Researcher: A cysteine from a CXXCH heme-attachment motif sits within this site on the target, a cytochrome c5 family protein from Oceanospirillaceae.

The target sequence is MKKIIKLAMTVLIFAAPFGVQADGQAIYDKHCKGCHVAGVGNAPKPGDAASWEARIAKGEDAMLAVVVAGKGAMPPKGTCATCDETTLRAAINVLISQ

The starting minibinder, 91 residues long, is QRFREYFRLLLSLSRRSLRRMRREIRRFFRRIGDARKGRVFAQLLDVLADDPDRDVRESAARQMAAMIEYLESEEAKERVRELLEEAAQQQ

The two are predicted to dock like this:
């Protein structure tokens, strides 16, 4: 049990969370961070609760729809053409959890 | 494709070259009646020149390179490409 848990806990227990979490953070860093941290085009900044409260209240599906479609200065999918909706949702969660 | 070329050129530019390119981009987009797009490009160039976080600067370069490809006007795309290449040559 310890041998299997040690090997599986490093890989299996965290494989799905690592993969999803790692993808979301990497996508945020590559595709979202440059505009959102600096407020380019009035992008709501990470950690600015007032800017995010209304967006979060509309729901994660609504935020995802905006990201997929693009809005104003934000291009469709934040320029991540290869990102599926699950990946973009993970990146949104990184963005709004700061 | 030209995205990787633009990304690398943008990361190679000095602060002085980025500021010069910023002025030229704003002038051009004002002239063609799309000042909003010129401000977005200018803000990305400001991030590249001045943000202390390397990851933020690299993300801004990626975004700008992609946005050049997203320009619908071939004349605007060509002009931004020319400004980028001139900035890289003059430093």
């Amino acid at each position: 049990m310890k041998k299997i848990i040690k090997l599986a806990m490093t890989v299996l227990i965290f494989a799905a969370p690592f993969g999803v979490q790692a993808d979301g953070q990497a996508i945020y860093d590559k595709h979202c961070k440059g505009c959102h941290v600096a407020g380019v085009g009035n992008a709501p900044k990470p950690g600015d609760a007032a800017s995010w409260e209304a967006r979060i209240a509309k729901g994660e599906d609504a935020m995802l729809a905006v990201v997929v479609a693009g809005k104003g200065a934000m291009p469709p999918k934040g320029t991540c053409a290869t990102c599926d909706e699950t990946t973009l949702r993970a990146a949104i969660n990184v963005l709004i959890s700061q | 494709q030209r995205f990787r070329e633009y990304f690398r050129l943008l990361l190679s530019l000095s602060r002085r070259s980025l500021r010069r390119m910023r002025r030229e981009i704003r002038r051009f987009f004002r002239r063609i009646g799309d000042a909003r797009k010129g401000r977005v490009f200018a803000q990305l160039l400001d991030v590249l020149a001045d943000d202390p976080d390397r990851d933020v600067r690299e993300s801004a370069a990626r975004q700008m390179a992609a946005m050049i490809e997203y320009l619908e006007s071939e004349e605007a795309k060509e002009r931004v490409r020319e400004l980028l290449e001139e900035a890289a040559q003059q430093q």

How do they meet?

Modeller: All structures and binding outcomes here are computed, not measured. The binder's helix 4 lies along the target's helical stretch from D29 to V37, which includes that cysteine, C35, and reaches loop residues P75, P76 and T79. Its helix 3 meets the target's loops at V40, G41 and A73. Every substitution is in the binder, and each candidate is compared with the parent, the best design so far.

Researcher: What happens with Q43E and Q63R?

Modeller: Predicted affinity is lower, with no reliable pose. In the parent, Q43 rests on target V40 and hydrogen-bonds to the G41 backbone, while Q63 bonds to the target's H31 backbone and touches C35. Glutamate cannot donate a hydrogen bond as glutamine does, and arginine is longer and charged. Either could be responsible.

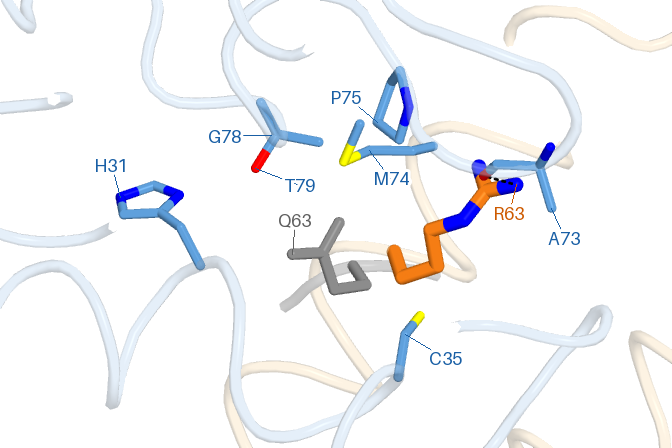
Q63R near target H31, C35 and T79, with the old side chain gray, the new one orange and target residues blue. These views use one predicted model apiece and draw its polar contacts as dashes; the text follows the consensus of the predictions, so the two can differ.

Researcher: And V40I, in helix 3?

Modeller: The modelled interaction gets stronger. Isoleucine lies against target A73 as valine does, with an extra methyl group. Elsewhere, binder S59 gains contact with target K33, and binder Q63 touches and hydrogen-bonds to target T79. The larger side chain may subtly adjust how the binder sits. This becomes the parent.

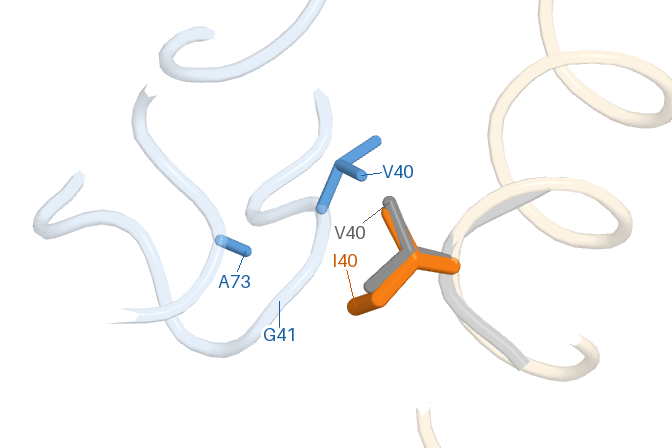
V40I beside target V40, G41 and A73.

Researcher: How about Q43L with A60Y?

Modeller: That candidate is predicted to bind far more weakly and has no dependable placement. Leucine cannot make Q43's hydrogen bond to target G41. Binder A60 only grazes target G34, and a tyrosine ring may not fit there, but the two effects cannot be separated.

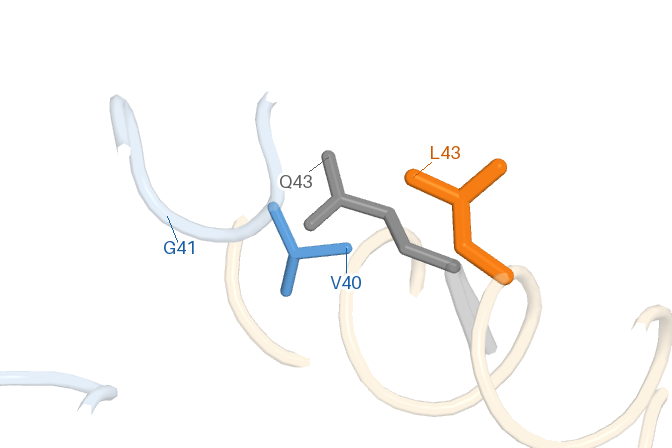
Q43L beside target V40 and G41.

Researcher: What do L44F and V56N do?

Modeller: Predicted affinity falls sharply, and the pose becomes uncertain. The parent's L44 rests on target V40, and its V56 on target K33 and V37. One nonpolar contact gets a rigid ring and the other a polar amide, either of which might disturb the fit.

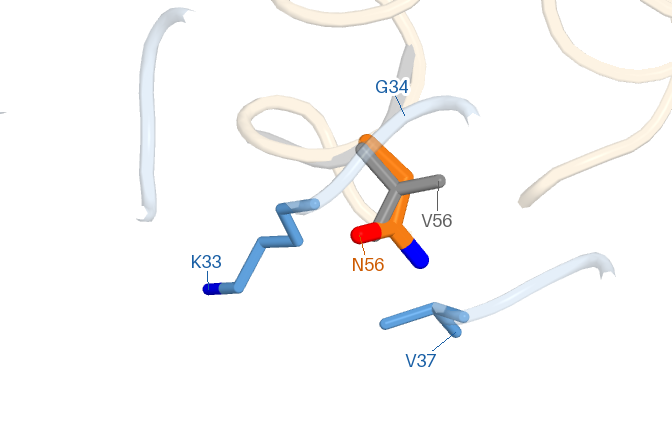
V56N laid onto the earlier design's pose, with target K33, G34 and V37.

Researcher: What about D55R and S59D, both in helix 4?

Modeller: The modelled interaction gets much weaker, leaving no trustworthy pose. Binder D55 is near the like-charged target D29, so arginine looks helpful on paper. However, binder S59 hydrogen-bonds to the target backbone at D29, K30 and G34. Aspartate there would plausibly put negative charge against carbonyl oxygens, outweighing any benefit.

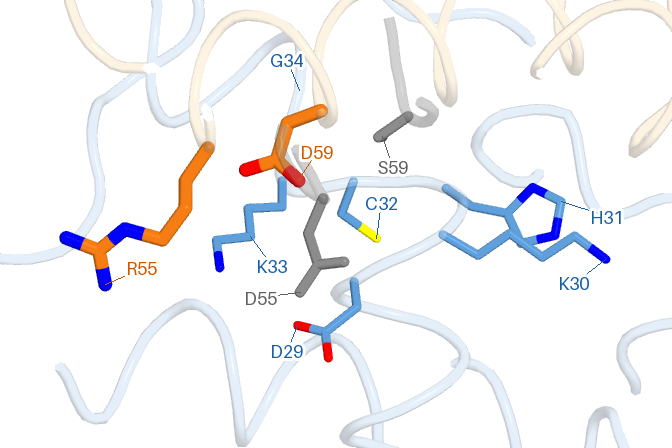
S59D and D55R along target residues D29 to G34.

Researcher: Suppose S59D comes with I40F and D53E.

Modeller: Predicted affinity is much lower, again without a settled pose. Phenylalanine adds bulk where binder I40 meets target A73, and glutamate lengthens binder D53, a loop residue that only brushes target K33. S59D is common to this candidate and the previous one, which makes it suspect without isolating it.

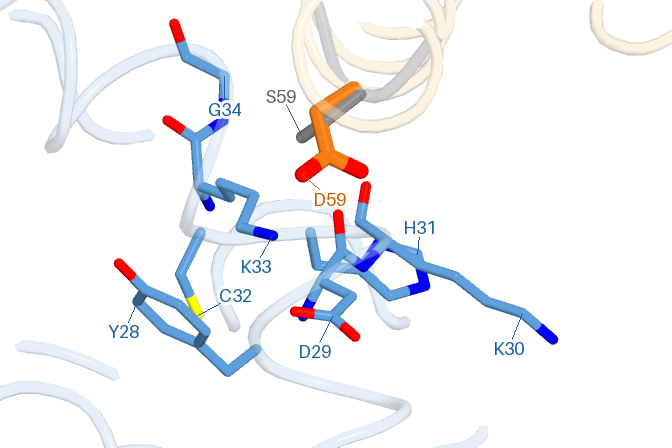
S59D laid onto the earlier design's pose, with target residues Y28 to G34.

Researcher: And V47N, D55W and R62E together?

Modeller: They give far weaker predicted binding and no credible pose. The parent's R62 lies against target K30 and H31 and hydrogen-bonds to the K30 backbone, a bond glutamate cannot donate. The candidate also puts a large ring near target D29 and a polar group where binder V47 skims target G34, A38 and V40. Any of these could contribute.

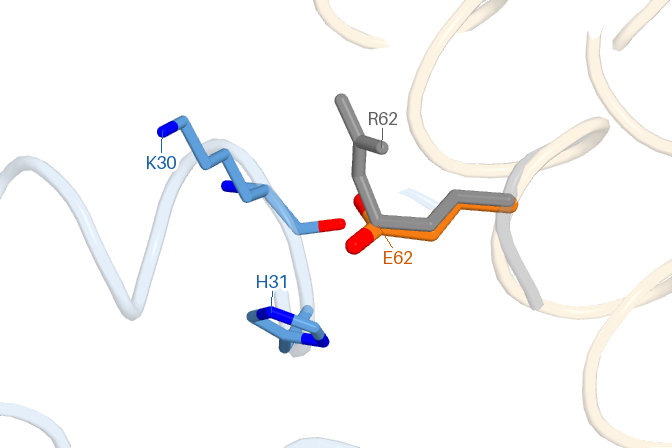
R62E laid onto the earlier design's pose, with target K30 and H31.

Researcher: How does R8E with Q63S fare?

Modeller: The modelled interaction gets far weaker, and no clear pose emerges. Binder R8, in helix 1, has no consistent target contact. The parent's Q63 nestles against target H31, C35 and T79, hydrogen-bonding to T79 and the backbones of H31 and G78. Serine is probably too short to span these, though the charge reversal could also matter.

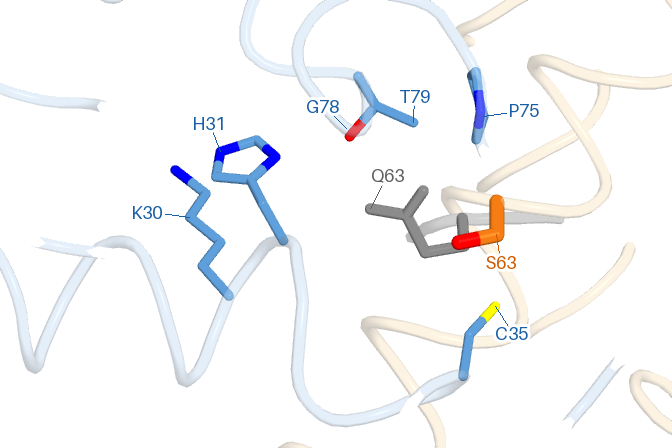
Q63S among target H31, C35, G78 and T79.

Researcher: What does A66Y do alone?

Modeller: It is predicted to bind more weakly. Tyrosine keeps alanine's contact with target T79 and adds P75. But binder V56 leaves target V37, binder S59 stops resting on target K33, and binder Q63 loses its bond to T79. The ring seems to gain locally by displacing the rest of helix 4.

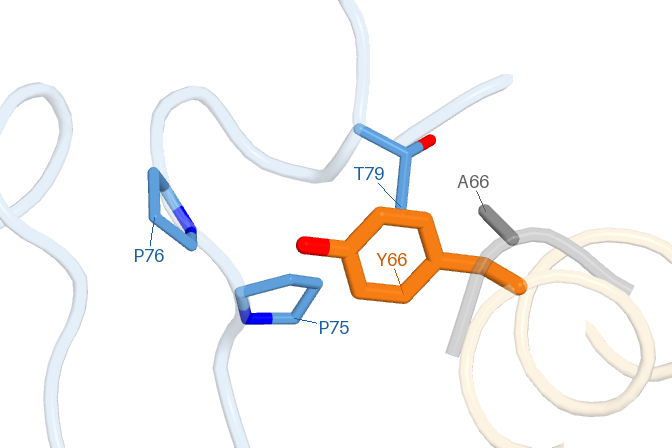
A66Y beside target P75, P76 and T79.

Researcher: What about V47I, D55A and A60N?

Modeller: Predicted affinity drops steeply, and the binder cannot be placed reliably. Binder V47 and A60, both lightly touching target G34, grow larger, while D55A removes a negative charge near target D29. Crowding or a buried amide is conceivable, but the contacts do not settle the cause.

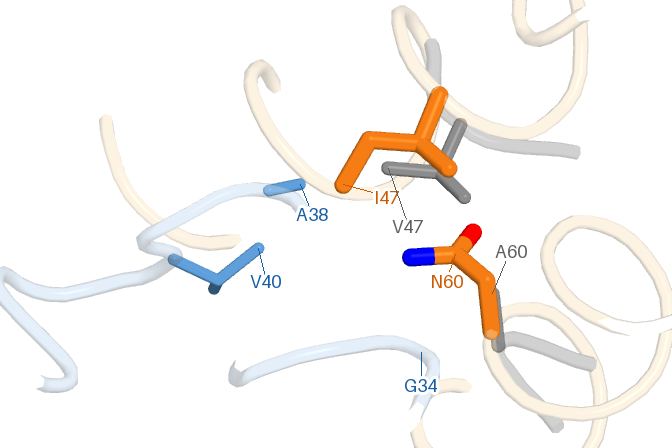
V47I and A60N near target G34, A38 and V40.

Researcher: And V56S by itself?

Modeller: The modelled interaction gets weaker. Valine rests on target K33 and V37, whereas serine only grazes K33 and G34. Binder S59 loses its K30 backbone bond and its packing on K33, and binder Q63 its bond to target G78. New contacts, binder D55 with target D29 and Q63 with target P75, apparently do not compensate in this parent.

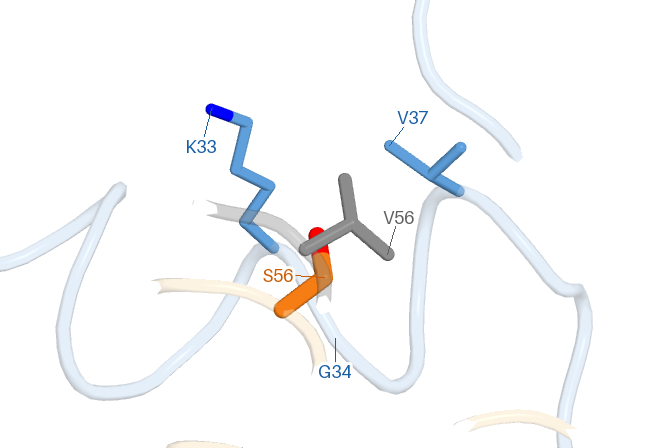
V56S beside target K33, G34 and V37.

Researcher: What comes of I40R and V56R?

Modeller: Much lower predicted affinity, with the pose unresolved. Long, charged side chains replace compact ones at the binder's contacts with target A73 and with K33 and V37. Arginine 56 might also repel that lysine, though neither substitution is isolated.

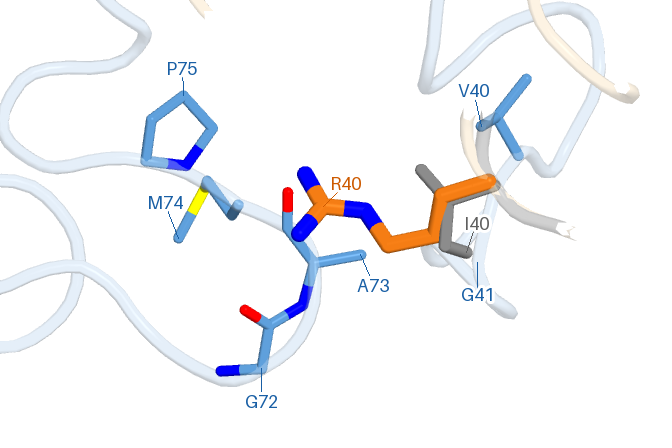
I40R laid onto the earlier design's pose, with target V40, G41 and G72 to P75.

Researcher: How about L44R with A60I?

Modeller: Predicted affinity is about the same. Binder R44 keeps leucine's contact with target V40 and adds a hydrogen bond to the A73 backbone. Binder I60 settles on target G34 and C35, and V47 on target A38, so position 60 can take some bulk. However, binder Q63 loses its bonds to target G78 and T79. Gains and losses seem to cancel, and the parent stays.

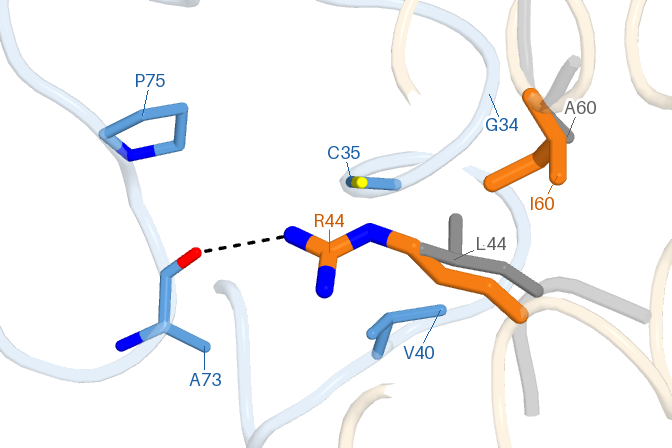
L44R and A60I near target G34, C35, V40 and A73.

Researcher: What happens with F3Y and S59A?

Modeller: This candidate is predicted to bind more tightly. Binder Y3, in helix 1, reaches target K30, where phenylalanine has no lasting contact. Binder A59 gives up serine's backbone bonds but stays against target K33, so those bonds appear dispensable. Binder R36 now touches target G72 and bonds to its backbone, and I40 adds target V40. Binder V56 loses K33, and Q63 its bonds to G78 and T79. The pair shares the credit and carries forward.

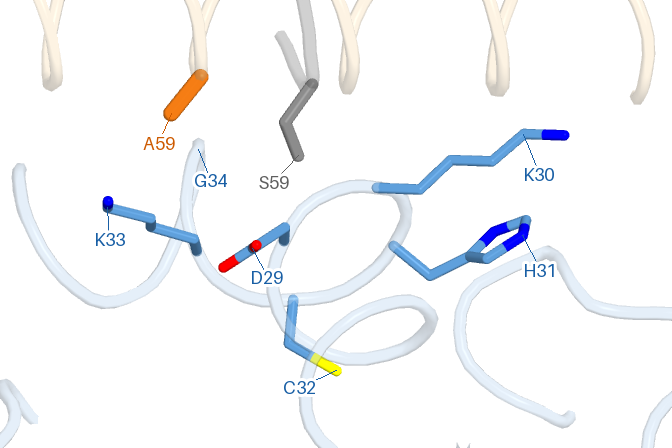
S59A along target residues D29 to G34.

Researcher: And I32L, V56S and M67H on that parent?

Modeller: The modelled interaction gets stronger. Position 32, in binder helix 2, makes no steady contact either way. Binder H67 lies against target P75 and T79, where methionine merely brushes T79, and a flat ring suits a proline surface. Binder Q63 gains contact and a backbone bond with target C32. Binder S56 only skims target V37, but valine has already lost K33 in this parent, so shrinking it may cost less than before. All three carry forward, with none individually credited.

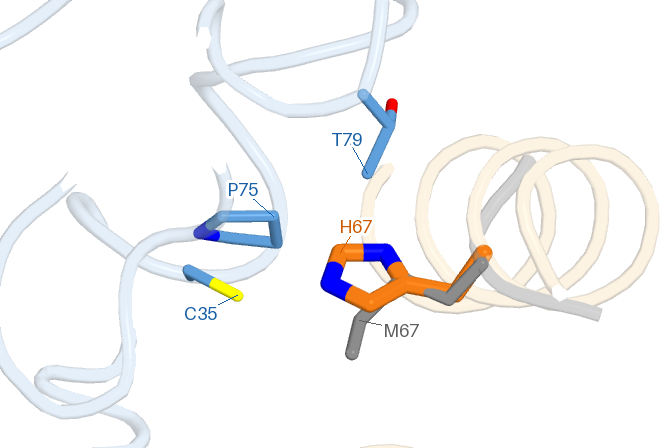
M67H beside target C35, P75 and T79.

Researcher: What about Q63L and R79E?

Modeller: Predicted affinity is far lower, with no convincing pose. The parent's Q63 sits against target H31, C32, G34 and C35 and hydrogen-bonds to their backbones, which leucine cannot do. Binder R79, in helix 5, has no stable target contact, so Q63L is the likelier cause.

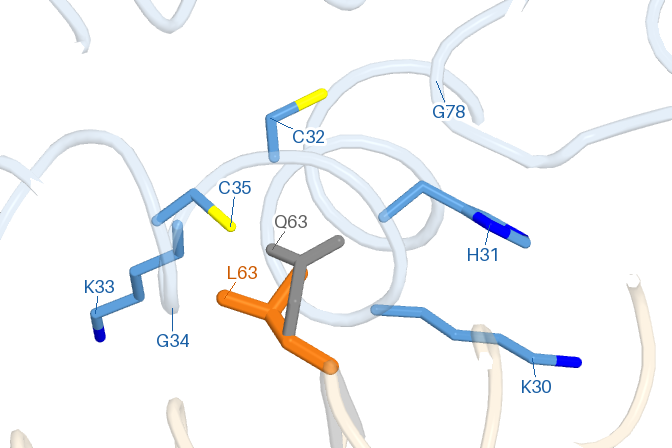
Q63L laid onto the earlier design's pose, with target K30 to C35 and G78.

Researcher: Which design is best overall?

Modeller: The one carrying F3Y, I32L, V40I, V56S, S59A and M67H. It has a confidently modelled interface and is predicted to bind far more tightly than the starting design.

Its sequence is QRYREYFRLLLSLSRRSLRRMRREIRRFFRRLGDARKGRIFAQLLDVLADDPDRDSREAAARQMAAHIEYLESEEAKERVRELLEEAAQQQ

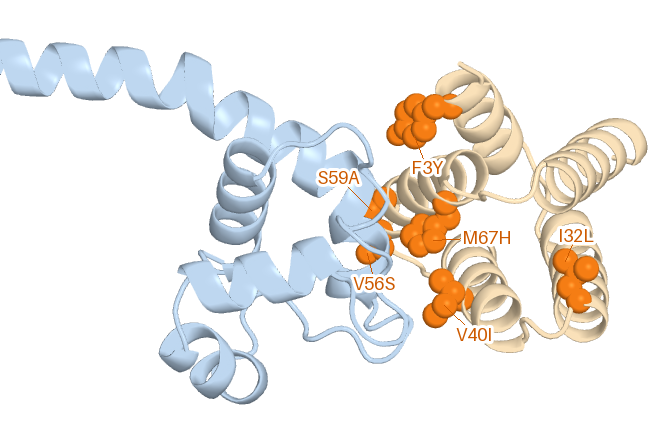
The whole final complex, target pale blue and binder pale orange, with side chains that differ from the start as orange spheres.

Researcher: So what does this target want from a binder?

Modeller: The predictions favor glutamine at binder position 63, bonding to the target backbone around C32 and C35. Every candidate replacing it loses a reliable pose, though always alongside another substitution. The same holds for binder Q43, which bonds to target G41.

Around these, they favor aliphatic side chains at binder 40, 44 and 47 against target V40, A73 and A38, with isoleucine preferred to valine at 40 and arginine tolerated at 44 alongside I60. Rings at binder 67 and 70 cover target P75 and T79, and a small residue at 59 fits against K33. At the edges, binder Y3 meets target K30, R36 bonds to target G72, and D55 forms a salt bridge with target K33.

They disfavor tyrosine at 66, serine at 56 as a lone substitution in the earlier parent, and, less certainly, aspartate at 59 or arginines at 40 and 56. Above all, they favor added contacts that leave helix 4 seated and Q63 bonded to the target backbone.